User: The target is a bacterial CENP-V/GFA domain-containing protein, or one domain of it, and the binder is a nanobody.

Target: MSEHMVTCLCKKVEFSFELEKKEFAACHCKMCRNWGGGPLMSILNTSNVSFVKDSSIKRYNSSNWAERGFCSECGTHLFYKFKGKELYHIPLGLLASDEGFKFDIQFFIDKSSDLYSFKEETKCLTEKEIFEMFS

Starting nanobody: QVQLVEYGGGSVQAGGYLRLSCVASGSISSIYGMGWYRQAPGKERELVASINIYGVTKYADSVKGRFTISRDNAKNTVYLQMNSLKPEDTAVYYCAAATRFSGKPDYWGQGTQVTVSS

Co-folded model of the target and the binder:
Amino acid sequence: MSEHMVTCLCKKVEFSFELEKKEFAACHCKMCRNWGGGPLMSILNTSNVSFVKDSSIKRYNSSNWAERGFCSECGTHLFYKFKGKELYHIPLGLLASDEGFKFDIQFFIDKSSDLYSFKEETKCLTEKEIFEMFS
Amino acid sequence: QVQLVEYGGGSVQAGGYLRLSCVASGSISSIYGMGWYRQAPGKERELVASINIYGVTKYADSVKGRFTISRDNAKNTVYLQMNSLKPEDTAVYYCAAATRFSGKPDYWGQGTQVTVSS
């Protein structure tokens, strides 16, 4: 378990979380690409998320199952959170250092842009596989 | 680590009902799907019903229209409402959870017996 403290660009948002493994994923869905201009690269296995400075956090209800958090002052994307759960996907880029992280998996690979691809060989899931997982 | 405990098993007459619950504990924020499997003597374990983090449900054809899976995220609990029970539903029912986008269960409960007599 490692603890990480992160801030937005303007430093008005500050929060911490823990993780067991240094792994990240890329989500290619249309909403993620619309939100940030590219795949959302995030840390999935987070726990014990604790907000130290939170007054400028805005939350957008982006789907029936999730909301997206960002700083209202500087626009920094802070998290993707499942509703009704304390499960936050946190952008990798918020970390001061990404040393030792491994690219683990890609989501919504069938929705990815034809303009680029990652050279890393990862497990990839389609939209169908994601929404029908565990079945 | 995730631990799963089943409740609500028992004996019932054909046409009756039971409600199973499965309470999850431990590293529960990592759970992306939960479900129920069953195993009758001499048979392979089979999926009965599942629900994932997006709320998508799946049912075995043999239980569609009779069984309903639901969840309560605040209590980390998944339920199986079993109506119009048949002797063929007699089995040990296991709760299962998947903790990544693996598409298969990572954790299993110890099971609860359901017996439906004619």

Where does it sit?

Reply: Against the target's C-terminal stretch, Ile130 to Ser135, and nearby strands and loops bearing Phe82, Lys85, Leu87, His89 and Phe107. Numbering runs sequentially along each chain, not by an antibody scheme. Each effect rests on a model's rating of a predicted interface, so structures and outcomes are computed, not measured. Every step mutates the working design, the best nanobody so far, and is compared with it.

User: What does G33E do? Gly33, in CDR1, only grazes target Phe134.

Reply: The variant ranks far lower, and the model cannot place it confidently. A charged side chain probably fits poorly beside that nonpolar ring.

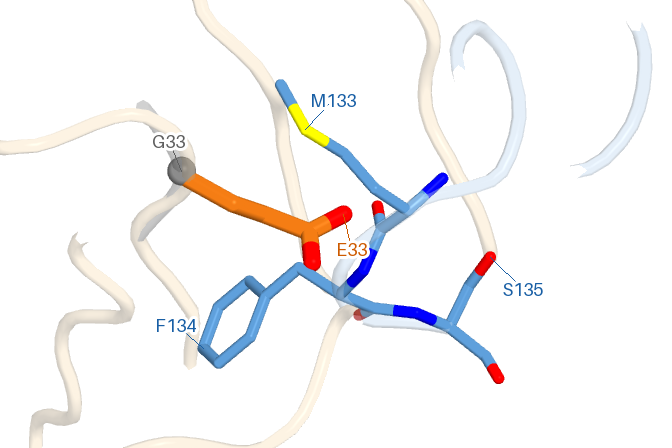
G33E overlaid on the earlier pose near target Met133, Phe134 and Ser135, with the old side chain gray, the new orange and target residues blue. These views use one predicted model apiece and draw its polar contacts as dashes; the text counts only contacts that most of the models share.

User: And F101M? Phe101, in CDR3, rests against target Leu44, Phe107 and Met133.

Reply: This is more likely to bind, by the model, and becomes the working design. Met101 keeps only target Phe107 here, so contacts don't explain the gain. Perhaps a flexible nonpolar chain fits more easily than a ring.

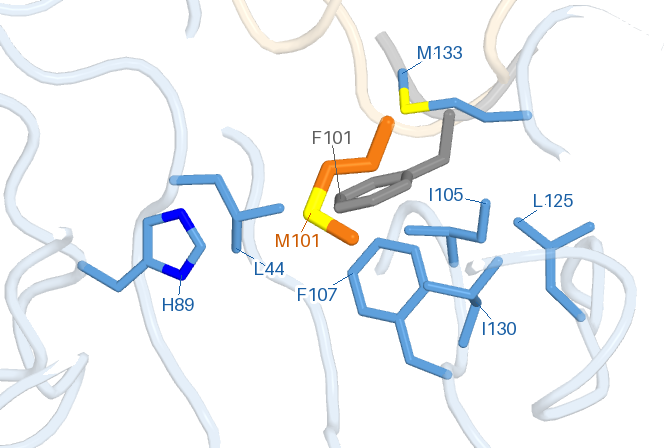
F101M with target Leu44, Phe107 and Met133.

User: What about N52K with I53V, in CDR2? Asn52 hydrogen-bonds to target Phe131's backbone and touches Met133; Ile53 lies against target Phe82 and Lys85.

Reply: The pair ranks lower. Lys52 bonds to target Met133's backbone instead, while Val53 keeps both partners. Binder Tyr54 gains a bond to target Ile130's backbone but leaves Phe82. The longer lysine may shift the loop, though either mutation could be responsible.

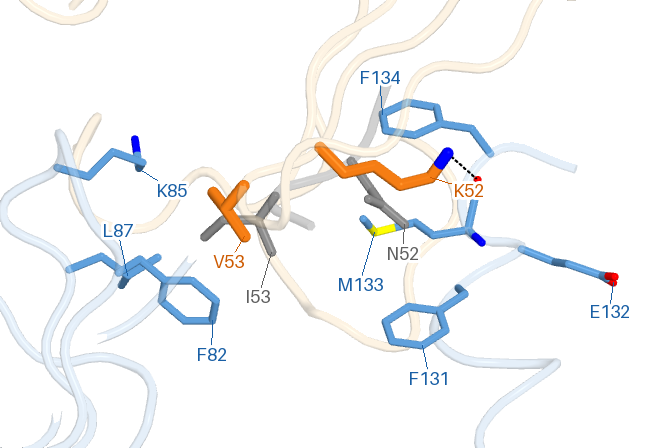
N52K and I53V with target Phe82, Lys85, Phe131 and Met133.

User: And Y32K? Tyr32, in CDR1, contacts target Phe82, Leu87, His89 and Met133, and hydrogen-bonds to His89 and Leu44's backbone.

Reply: By the model, it is much less likely to bind, and no reliable pose emerges. Lysine presumably brings charge into a largely nonpolar pocket without replacing the ring.

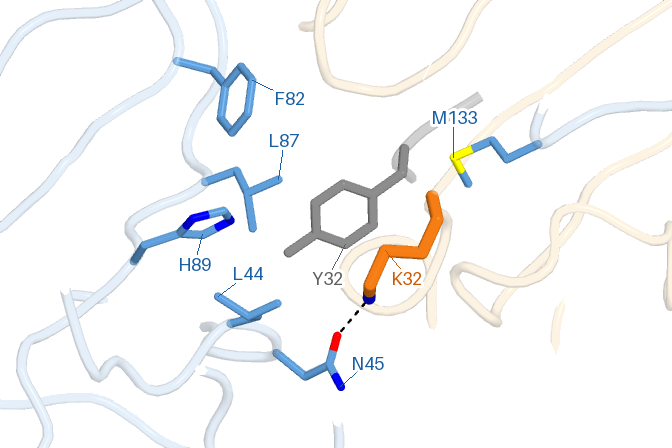
Y32K with target Leu44, Phe82, Leu87, His89 and Met133.

User: How does Y32P fare, replacing that same tyrosine?

Reply: It ranks far lower, with its placement uncertain. Proline lacks tyrosine's reach and hydroxyl, and may also distort the loop.

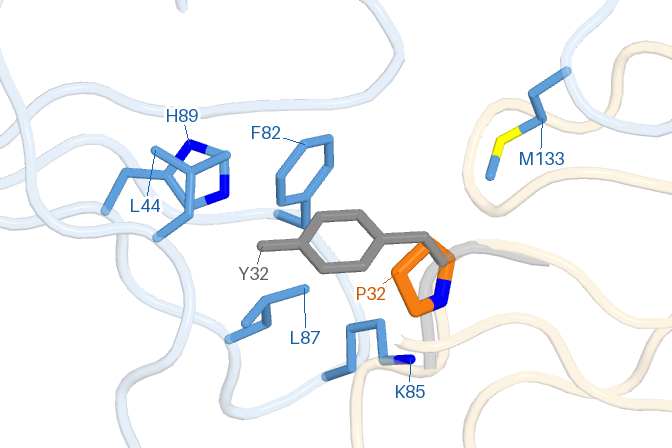
Y32P overlaid on the earlier pose near target Phe82, Leu87 and His89.

User: What of S50R with R100A? Ser50, in CDR2, touches target Phe134. Arg100, in CDR3, forms salt bridges with target Glu23 and Asp104, near the like-charged Lys21.

Reply: Together they rank lower. Arg50 keeps target Phe134 and hydrogen-bonds to Ser135 and Met133's backbone, but binder Tyr37 loses Phe134. Ala100 merely brushes target Met133. The missing salt bridges or crowding by Arg50 could explain it.

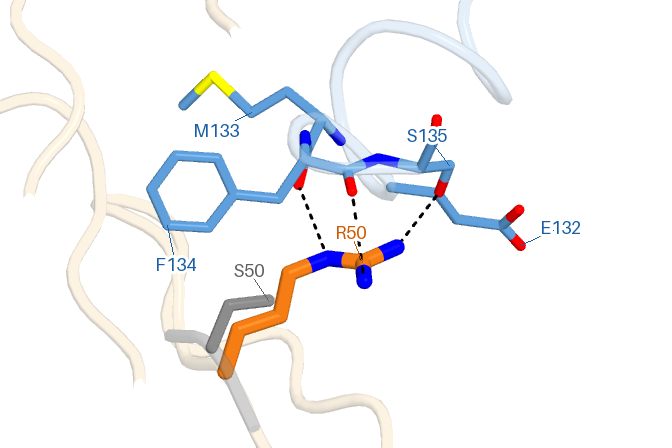
S50R with target Met133, Phe134 and Ser135.

User: And Y32S with I53L? Tyr32 occupies its pocket by target His89, and Ile53 meets target Phe82 and Lys85.

Reply: The model finds this far less likely to bind. Ser32 scarcely reaches target Met133, and binder Ile28 and Ile31 lose their backbone bonds to target Lys85. Leu53 adds target Leu87, and binder Asn73 meets target Gly84. The emptied pocket is the likelier cause, though neither mutation is isolated.

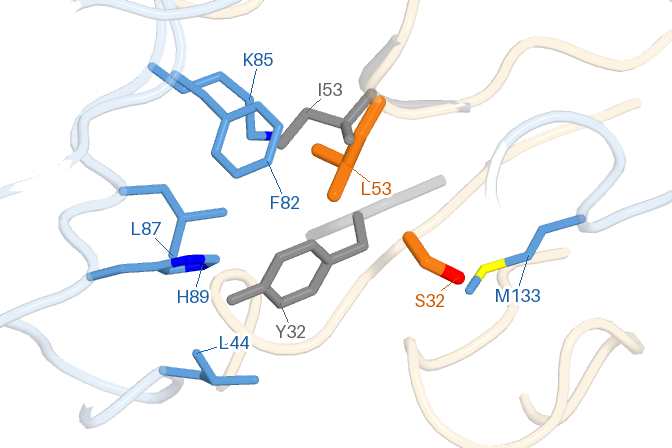
Y32S and I53L with target Phe82, Lys85, Leu87 and His89.

User: What about Y32M with T99G? Tyr32 has the same partners, and Thr99, in CDR3, skims target Asn45.

Reply: The ranking drops sharply, with no dependable pose. Methionine lacks the hydroxyl and glycine may loosen CDR3, but their shares cannot be separated here.

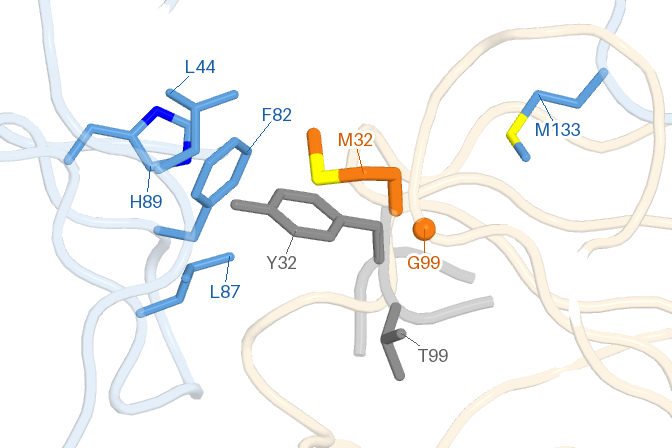
Y32M and T99G with target Leu44, Phe82, Leu87 and His89.

User: And N52S with S102G? Asn52 bonds to target Phe131's backbone and touches Met133; Ser102, in CDR3, grazes target Lys123 and Leu125.

Reply: This ranks far higher, and both mutations enter the working design. Ser52 keeps asparagine's contacts, and Gly102 adds only a faint touch on target Met133, so contacts explain little. Smaller residues may let the loops settle, but neither can be credited alone.

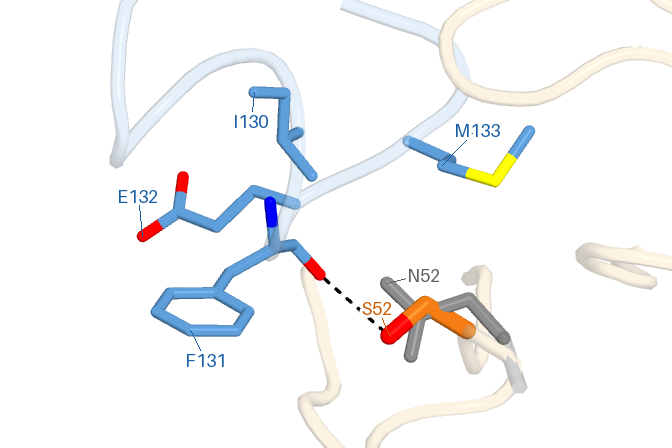
N52S with target Phe131 and Met133.

User: What do Y54F and A96G do? Tyr54, in CDR2, nestles against target Trp65, Phe82, Ile130 and Phe131; Ala96, by CDR3's base, hardly touches target Phe134.

Reply: The ranking is essentially unchanged, so the working design stays. Both positions keep their contacts, though binder Met101 loses a contact it now has with target Leu44. The ring at 54 seems to matter more than its hydroxyl.

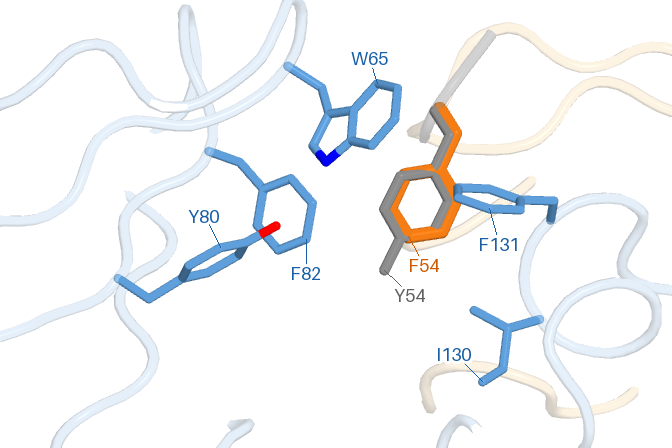
Y54F with target Trp65, Phe82, Ile130 and Phe131.

User: And Y32E? Tyr32 now contacts target Phe82, Leu87, His89 and Met133, hydrogen-bonding to His89.

Reply: It is far less likely to bind, by the model. Glu32 only brushes target Leu87 and Met133. Binder Thr99 loses a backbone bond to target Asn45, and Met101 leaves target Leu44. Negative charge appears to suit this pocket no better than positive.

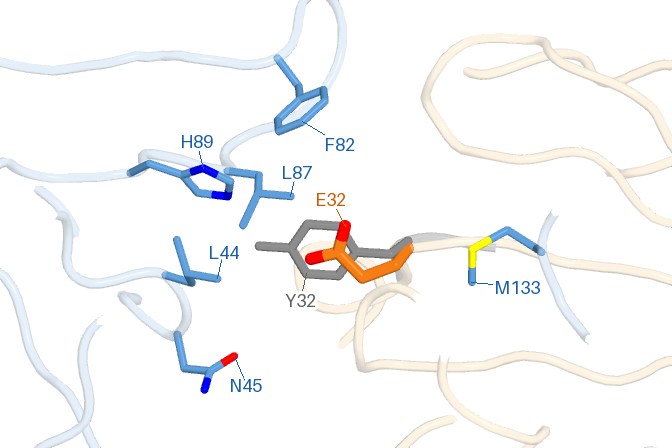
Y32E with target Phe82, Leu87, His89 and Met133.

User: How about V56G? Val56, in CDR2, leans on target Phe131 and Glu132.

Reply: That ranks lower. Gly56 retains just a trace of contact with target Phe131, suggesting that valine's nonpolar bulk usefully covers this ring.

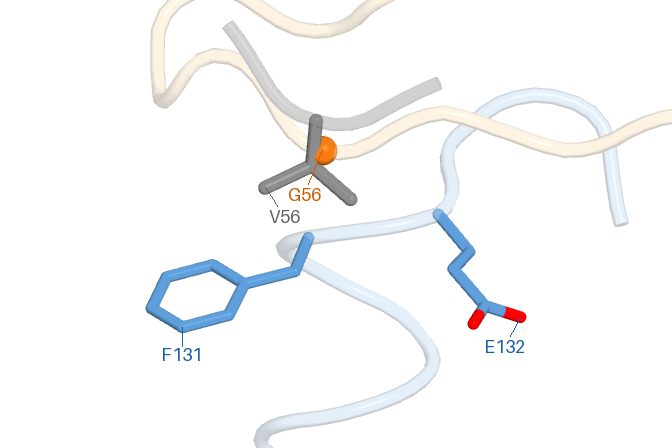
V56G with target Phe131 and Glu132.

User: And A98I? Ala98, in CDR3, sits against target Phe134.

Reply: The model makes this much more likely to bind, and it joins the working design. Ile98 contacts both target Met133 and Phe134. Binder Tyr54 gains target Met133 as Ser52 loses it, and binder Lys58 forms a salt bridge with target Glu132 and a bond to Phe134's backbone. The larger side chain probably fills a nonpolar gap and steadies the target's tail.

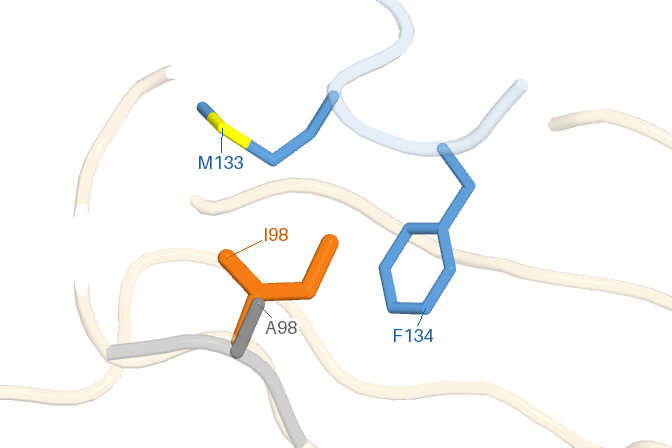
A98I with target Met133 and Phe134.

User: What about Y32M alone? Tyr32 still contacts target Phe82, Leu87, His89 and Met133, with its bond to His89.

Reply: It ranks lower. Met32 keeps the three nonpolar partners but loses target His89. Binder Arg100 trades its salt bridges for a hydrogen bond to target Asn45, and Ser52 regains target Met133. Nonpolar bulk apparently replaces only part of what tyrosine offers.

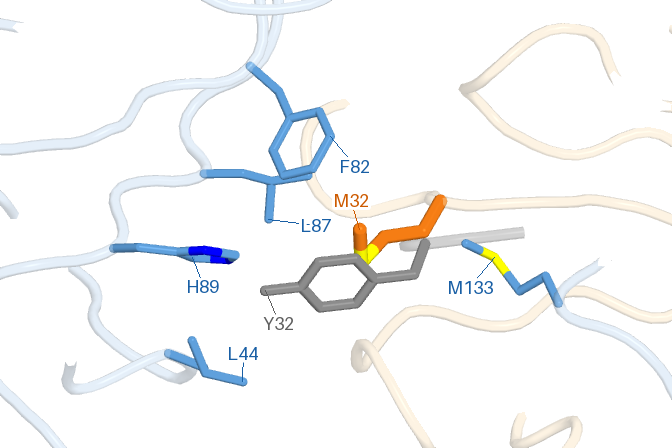
Y32M with target Phe82, Leu87, His89 and Met133.

User: And I28P with I53V? Ile28, in CDR1, bonds through its backbone to target Lys85; Ile53 touches target Phe82 and Lys85.

Reply: By the model, the pair is less likely to bind. Both keep those contacts, but other binder residues shift. Ser52 swaps its bond to target Phe131 for contact with Met133, Val56 loses target Glu132, and Met101 loses target Met133, while Tyr32 gains a bond to target Leu44's backbone. Either mutation might nudge the loops.

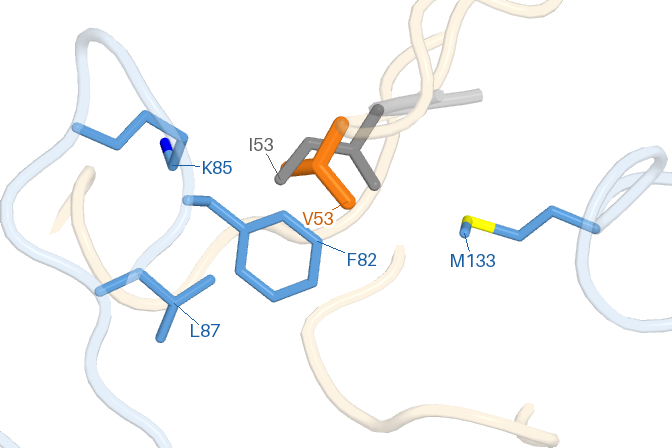
I53V with target Phe82, Lys85 and Leu87.

User: Which design is best overall, and what does this target want?

Reply: The one carrying F101M, N52S, S102G and A98I. It ranks far higher than the start, with a confidently predicted interface.

Final nanobody: QVQLVEYGGGSVQAGGYLRLSCVASGSISSIYGMGWYRQAPGKERELVASISIYGVTKYADSVKGRFTISRDNAKNTVYLQMNSLKPEDTAVYYCAAITRMGGKPDYWGQGTQVTVSS

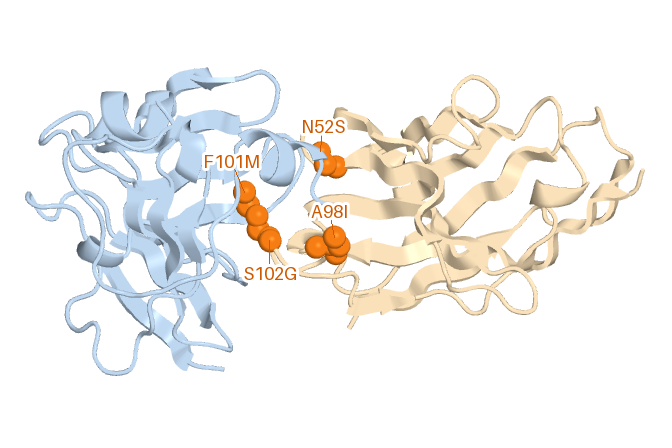
The final complex, target pale blue and binder pale orange, with side chains that differ from the start as orange spheres.

The predictions favor nonpolar cover for the target's tail: isoleucine at binder position 98 against Met133 and Phe134, valine at 56 against Phe131, and an aromatic ring at 54 between Trp65, Phe82 and Phe131. They prefer tyrosine at 32, combining packing with a hydrogen bond to target His89, and methionine over phenylalanine at 101, by target Phe107.

Small residues at 52 and 102 are favored as a pair. Binder Arg100 and Lys58 meet the target's acidic residues, though neither is tested alone. The predictions argue against glutamate at 33, glycine at 56 and every replacement tried for Tyr32. Changes to Ile53 also accompany lower rankings, but always alongside another mutation.